# Designing a nanobody against a heavy-metal-associated domain

A single lysine stands out among the acidic and hydrophobic residues of one surface on the target, a heavy-metal-associated domain-containing protein from Bacteroidota.

Target sequence: MVKVFKTDVAYTEKAKHIVHHLLQKYPYLCINFDLEDEDKIMRIEGTFFKAADIIHCLKEQGHCCVDLPIDLE

Starting nanobody: EVQLVESGGGLVKPGGSLRLSCAASGFALSSNYNFWFRQAPGKEREFVSAILSSGSTYYADSVKGRFTISRDNAKNSLYLQMNSLRAEDTAVYYCVTLMEEDGRVVYYWGQGTLVTVSS

All structures, and all verdicts on whether binding rises, falls or holds, are computed rather than measured. Each variant is made from, and compared with, the best design so far, called the template. Numbering is sequential along each chain, not by an antibody scheme. Mutations are always in the binder, whose binding loops are CDR1, CDR2 and CDR3.

1. In which direction does p.Leu52Phe/p.Arg104Lys push binding? Leu52 is in CDR2 and Arg104 in CDR3; their contacts are unknown because the starting nanobody cannot be placed reliably. Result: Downward, by prediction. The variant cannot be placed either, so contacts offer no explanation.

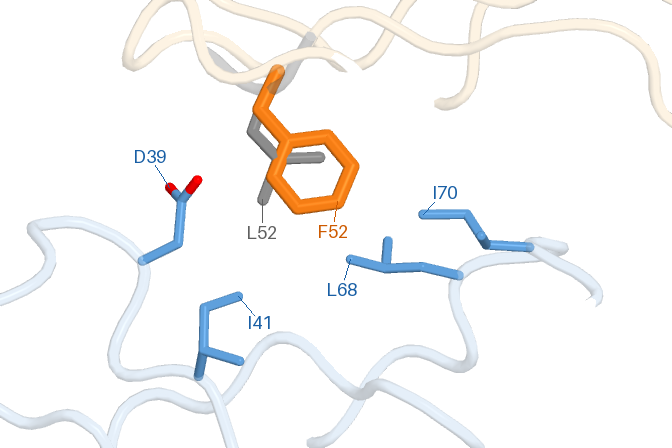
The p.Leu52Phe site, with the old side chain gray, the new one orange, and target Asp39, Ile41, Leu68 and Ile70 blue. Each close-up shows one of several predicted models, with close polar atoms joined by dashes; the description keeps to bonds found in a majority of the models.

2. Can p.Tyr33Ile/p.Glu100Val be regarded as beneficial for engagement of the target? Neither Tyr33 in CDR1 nor Glu100 in CDR3 has known contacts. Result: Yes, it is predicted to help, and becomes the template. A credible pose emerges, with Ile33 against target Lys6, Asp39 and Leu68, and Val100 grazing that lysine. Shedding a hydroxyl or a negative charge may suit this acidic, partly oily surface.

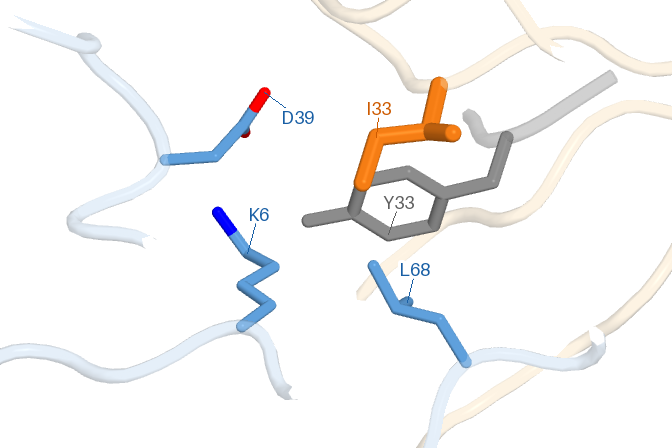
The p.Tyr33Ile site with target Lys6, Asp39 and Leu68.

3. If we swap in p.Leu52His/p.Ser53His/p.Ser54Gly, does the binder hold on any differently? In CDR2, Leu52 rests on target Ile41, while Ser53 and Ser54 hydrogen-bond to target Asp39 and Asp37, respectively. Result: Yes, its predicted hold is far weaker. No reliable pose remains, perhaps because a hydrophobic contact and two hydrogen-bonding hydroxyls go at once.

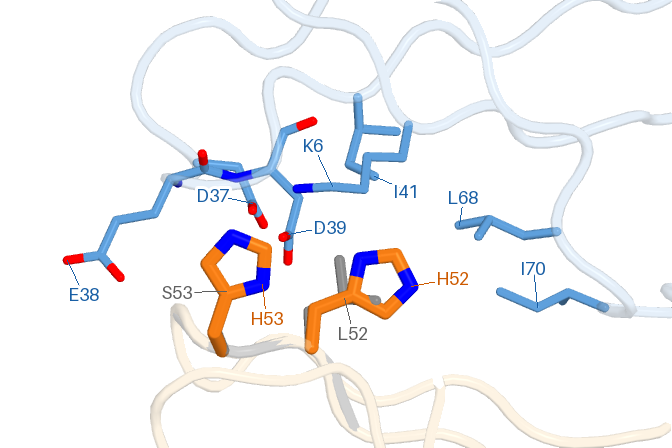
Mutations p.Leu52His/p.Ser53His, laid onto the template's pose, with target Asp37, Asp39 and Ile41.

4. Does p.Ser53Arg/p.Val106Thr reduce the binder's affinity? Ser53 hydrogen-bonds to target Asp39 through both side chain and backbone; Val106 in CDR3 has no lasting contact. Result: No, predicted affinity increases, and both mutations carry forward. Arg53 keeps the backbone bond, lies against target Glu38 and Asp39, and forms a salt bridge with the glutamate. That attraction probably outweighs the like charge of nearby target Lys6.

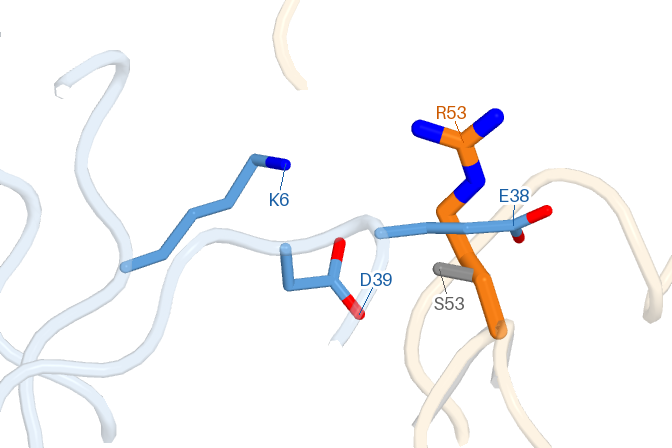
The p.Ser53Arg site with target Lys6, Glu38 and Asp39.

5. Which way does p.Ile33Tyr/p.Ser54Gly/p.Val100Leu push binding? Ile33 touches target Asp39 and Leu68, Ser54 bonds to target Asp37, and Val100 meets target Lys6. Result: Downward, in the model. Tyr33 adds a hydrogen bond to target Asp39 and Leu100 reaches target Val66, but Gly54 loses the serine's bond and binder Tyr58 leaves target Leu72. The new contacts apparently fail to repay the losses.

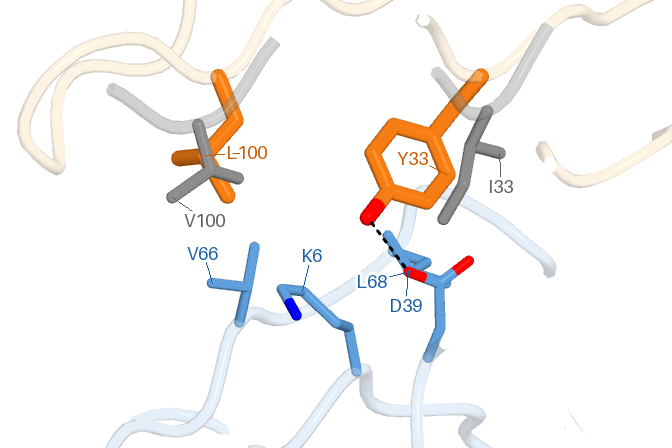
Mutations p.Ile33Tyr/p.Val100Leu with target Lys6, Asp39, Val66 and Leu68.

6. Is p.Phe35Val/p.Leu52Met beneficial for engagement? Phe35 in CDR1 sits against target Pro69, and Leu52 against target Ile41. Result: No, it is predicted to be highly detrimental. The binder has no dependable placement. Aromatic rings pair well with proline, and valine may be too short to substitute, though methionine could share the blame.

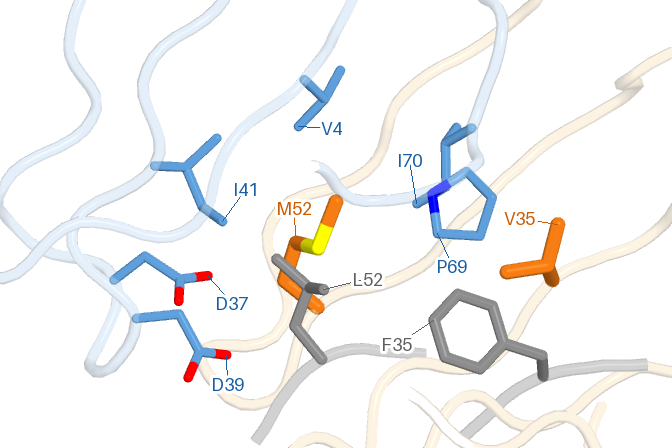
Mutations p.Phe35Val/p.Leu52Met with target Ile41, Pro69 and Ile70.

7. With p.Arg53Ile/p.Ser56Ala/p.Tyr59Phe in CDR2, does the binder hold on differently? Arg53 pairs with target Glu38, while Ser56 and Tyr59 only brush target Asp37 and Leu72, respectively. Result: Yes, its modelled hold weakens. Ile53 keeps the backbone bond but cannot form a salt bridge, a plausible cause. The pose also shifts, taking framework Phe47 off target Ile70 and Asp71.

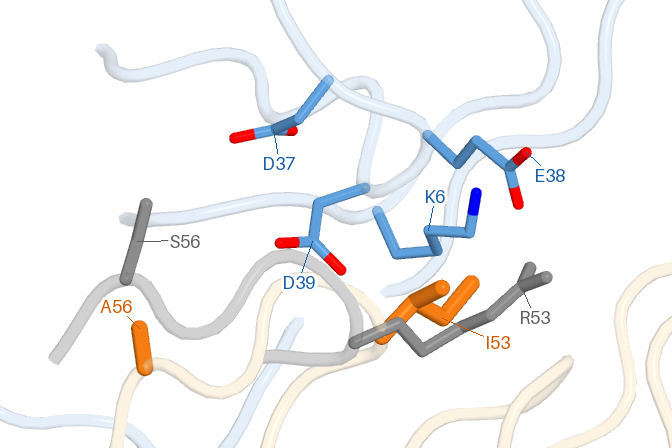
Mutations p.Arg53Ile/p.Ser56Ala with target Asp37, Glu38 and Asp39.

8. Does p.Arg53Tyr/p.Tyr58Gln reduce affinity? Arg53 bridges to target Glu38; Tyr58 in CDR2 covers target Val4, Ile70 and Leu72 and hydrogen-bonds to target Arg43. Result: Yes, predicted affinity falls sharply. No trustworthy pose is found. Removing a positive charge from the acidic loop and a ring from the hydrophobic patch could each contribute.

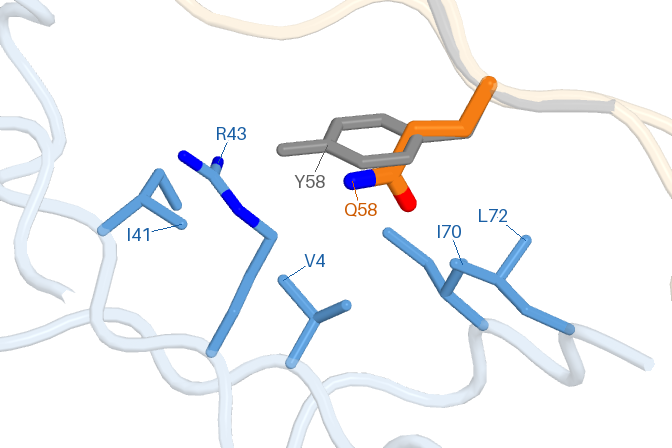
Mutation p.Tyr58Gln, laid onto the template's pose, with target Val4, Arg43, Ile70 and Leu72.

9. In which direction does p.Ser56Lys/p.Tyr58Trp/p.Val105Phe move binding? Ser56 skims target Asp37, Tyr58 covers the hydrophobic patch, and Val105 in CDR3 touches target Val66. Result: Steeply downward, by prediction. Lys56 gains a salt bridge to target Asp34, and Phe105 spreads over target Lys6, Cys65 and Val66. Trp58 reaches target Ile41 but gives up Leu72 and Arg43. The larger rings may fit poorly, although the contacts hardly explain so large a drop.

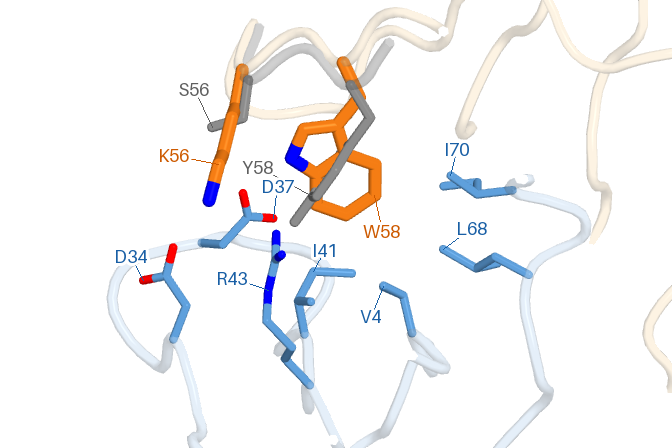
Mutations p.Ser56Lys/p.Tyr58Trp with target Val4, Asp34, Ile41 and Ile70.

10. Can p.Leu52Tyr/p.Ser54Thr be considered beneficial? Leu52 contacts target Ile41, and Ser54 bonds to target Asp37. Result: No, it is computed to be very harmful. The binding pose becomes uncertain. Both replacements add bulk, which this stretch of CDR2 may be unable to accommodate.

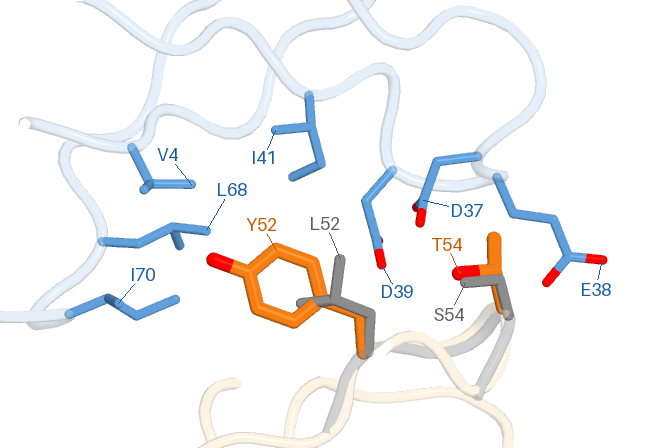
Mutations p.Leu52Tyr/p.Ser54Thr, laid onto the template's pose, with target Asp37, Asp39 and Ile41.

11. If we swap in p.Ala28Thr/p.Arg53Ala, does the binder's grip change? Ala28 in CDR1 has no persistent contact; Arg53 pairs with target Glu38. Result: Yes, the predicted grip loosens. Ala53 retains the backbone bond to target Asp39, but the salt bridge disappears, as does the bond from Ser54 to target Asp37. Since Thr28 also lacks a partner, losing arginine is the likelier cause.

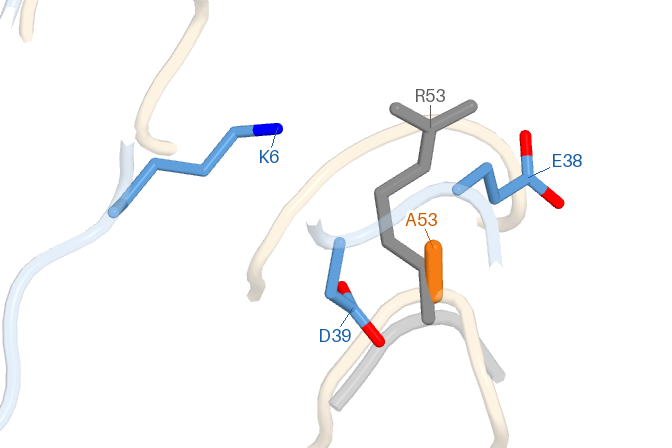
The p.Arg53Ala site with target Lys6, Glu38 and Asp39.

12. Does p.Ser31Asp/p.Ile33Phe/p.Val105Gly lower affinity? Ser31 in CDR1 has no regular partner, Ile33 touches target Asp39 and Leu68, and Val105 meets target Val66. Result: No, computed affinity rises, and this becomes the template. Phe33 spans target Lys6, Asp39 and Leu68, while Asp31 and Gly105 make no lasting contact. Arg53 trades its backbone bond to target Asp39 for a second salt bridge, and Val100 picks up target Val66. A ring without tyrosine's hydroxyl may suit position 33, but its effect is not isolated.

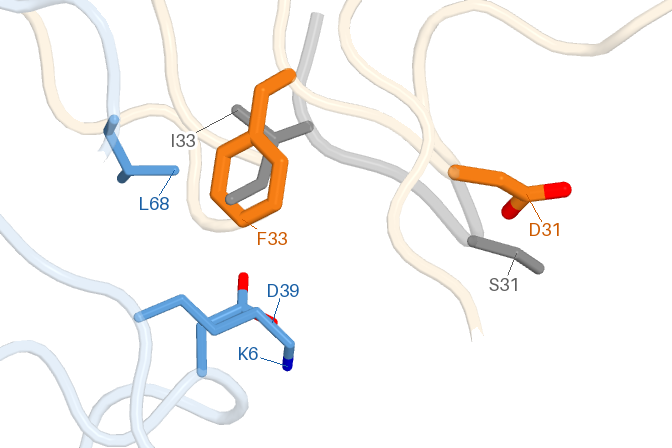
Mutations p.Ser31Asp/p.Ile33Phe with target Lys6, Asp39 and Leu68.

13. Which way does p.Ser56Arg/p.Tyr107Glu push binding? Ser56 grazes target Asp37, and Tyr107 in CDR3 rests on target Pro69. Result: Upward, in the model, so both mutations join the template. Arg56 forms a salt bridge with target Asp34, and binder Leu98 gains target Leu68. Glu107 scarcely reaches the proline, and Tyr58 loses its bond to target Arg43. The new bridge may help, though a similar one did not rescue variant 9.

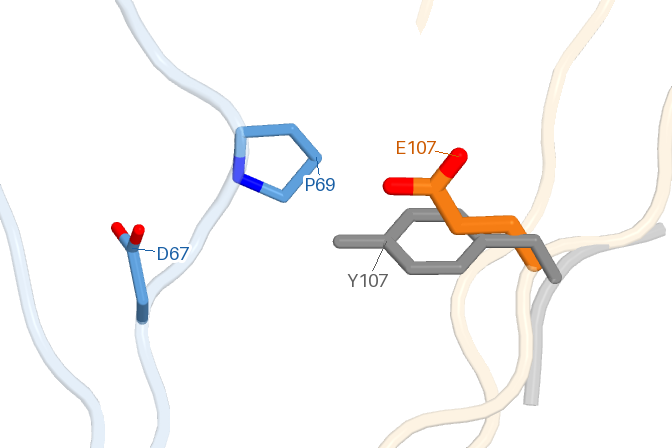
The p.Tyr107Glu site with target Asp67 and Pro69.

14. Does p.Leu52Phe/p.Ser54Thr/p.Arg104Pro benefit engagement? Leu52 lies on target Ile41, Ser54 bonds to target Asp37, and Arg104 brushes target Val66. Result: No, it is predicted to be strongly detrimental. Phe52 touches target Val4, Ile41, Leu68 and Ile70, but Tyr58 loses that valine, and Thr54 makes contact without the hydrogen bond. The ring may crowd its neighbors, and proline may constrain CDR3.

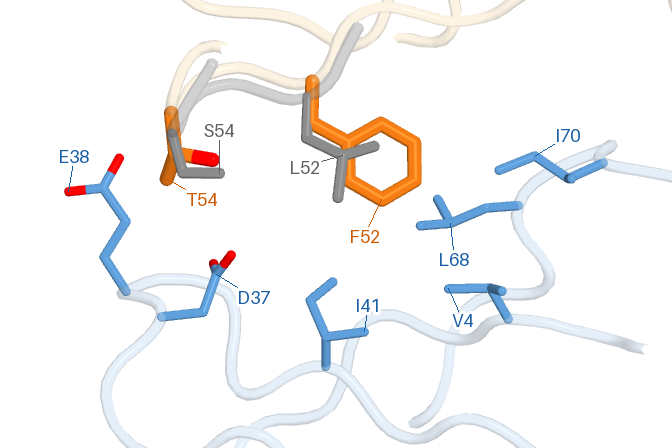
Mutations p.Leu52Phe/p.Ser54Thr with target Val4, Asp37, Ile41 and Ile70.

15. With p.Phe35Lys/p.Ser54Asn, does the binder hold on any differently? Phe35 lies against target Pro69 and Ile70, and Ser54 bonds to target Asp37. Result: Yes, it loses much of its predicted hold. No convincing pose survives. Burying a charge against nonpolar residues is probably costly, and asparagine may not reproduce serine's bond.

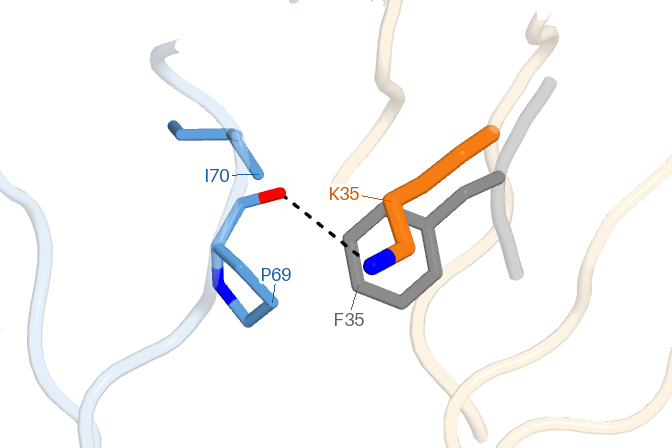
The p.Phe35Lys site with target Pro69 and Ile70.

16. Does p.Arg53Asn/p.Tyr58Trp reduce affinity? Arg53 bridges to target Glu38 and Asp39; Tyr58 covers target Val4, Ile70 and Leu72. Result: Yes, modelled affinity drops greatly. Trp58 keeps the same partners, but Asn53 only skims the two acids, and Ser54 loses its bond to target Asp37. Lost charge pairing is a likely cause, though tryptophan also appeared in variant 9 and may contribute.

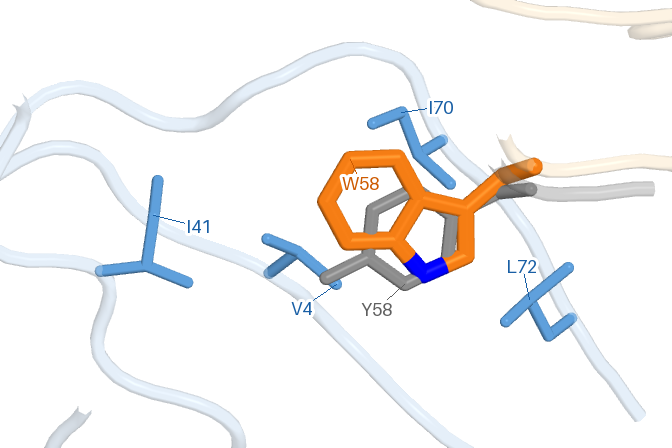
The p.Tyr58Trp site with target Val4, Ile70 and Leu72.

17. In which direction does p.Phe33Met/p.Tyr58Val/p.Arg104Ser push binding? Phe33 contacts target Lys6, Asp39 and Leu68, Tyr58 covers the hydrophobic patch, and Arg104 grazes target Val66. Result: Far downward, by prediction. The binder can no longer be placed with confidence, plausibly because two broad aromatic surfaces are removed together.

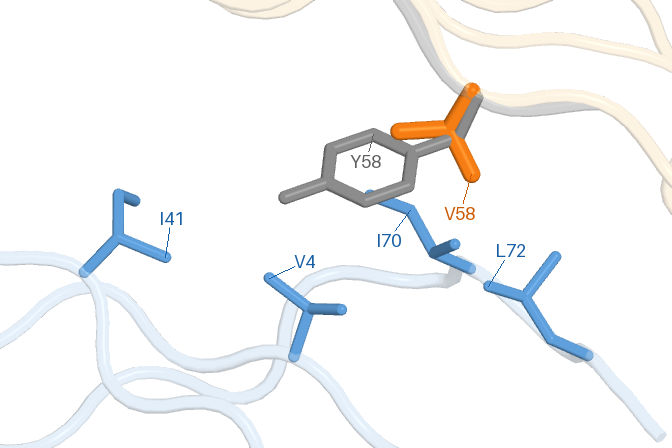
Mutation p.Tyr58Val, laid onto the template's pose, with target Val4, Ile70 and Leu72.

18. Can p.Ala28Thr/p.Arg104Glu be regarded as beneficial? Ala28 has no stable contact, and Arg104 only just reaches target Val66. Result: No, it is predicted to make little difference, and the template stays. Both new residues remain as peripheral as the old, which probably explains why even a charge reversal is tolerated.

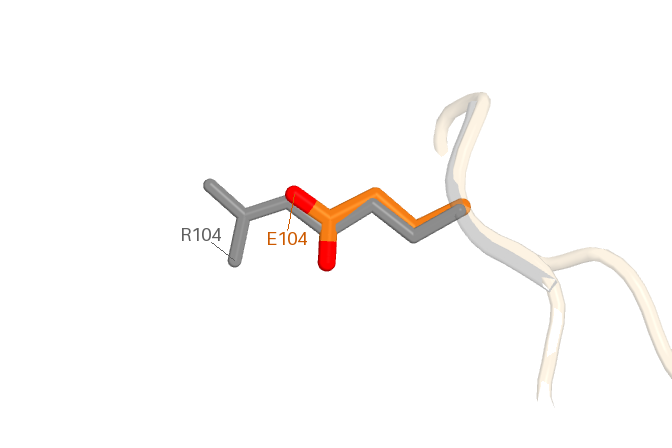
The p.Arg104Glu site, with no target residue close enough to draw.

The best design overall is variant 13, which has a confidently modelled interface and is predicted to bind far better than the starting nanobody. It carries p.Ser31Asp/p.Tyr33Phe/p.Ser53Arg/p.Ser56Arg/p.Glu100Val/p.Val105Gly/p.Val106Thr/p.Tyr107Glu.

Final sequence: EVQLVESGGGLVKPGGSLRLSCAASGFALSDNFNFWFRQAPGKEREFVSAILRSGRTYYADSVKGRFTISRDNAKNSLYLQMNSLRAEDTAVYYCVTLMVEDGRGTEYWGQGTLVTVSS

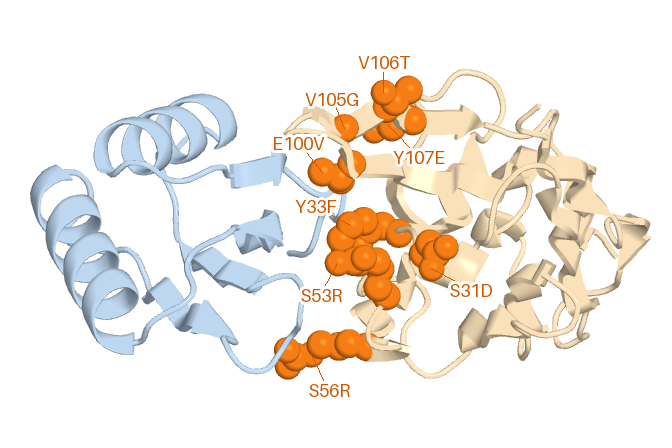
The whole final complex, with the target pale blue, the binder pale orange, and side chains that differ from the start as orange spheres.

What does this target want from a binder? Because mutations came in groups, preferences at single positions are inferences. Facing the target's acidic stretch, the predictions favor a positively charged CDR2: Arg53 for target Glu38 and Asp39, and Arg56 for target Asp34, with the small Ser54 hydrogen-bonding to target Asp37.

Elsewhere they favor hydrophobic side chains of the right size. Phe33 covers target Lys6, Asp39 and Leu68; Phe35 meets target Pro69 and Ile70; Leu52 fits target Ile41; and Tyr58 spans target Val4, Ile70 and Leu72. Binder Phe37, Phe47, Ala50, Leu98 and Val100 complete the contact along the target's C-terminal segment.

Every variant that replaced binder Phe35, Leu52, Arg53, Ser54 or Tyr58 was predicted to bind worse, whereas positions 28 and 104 tolerated threonine and glutamate. The predictions therefore argue against neutralizing position 53, placing small or polar side chains at 35 and 58, or enlarging 52, 54 and 58, even when extra bulk brings new contacts.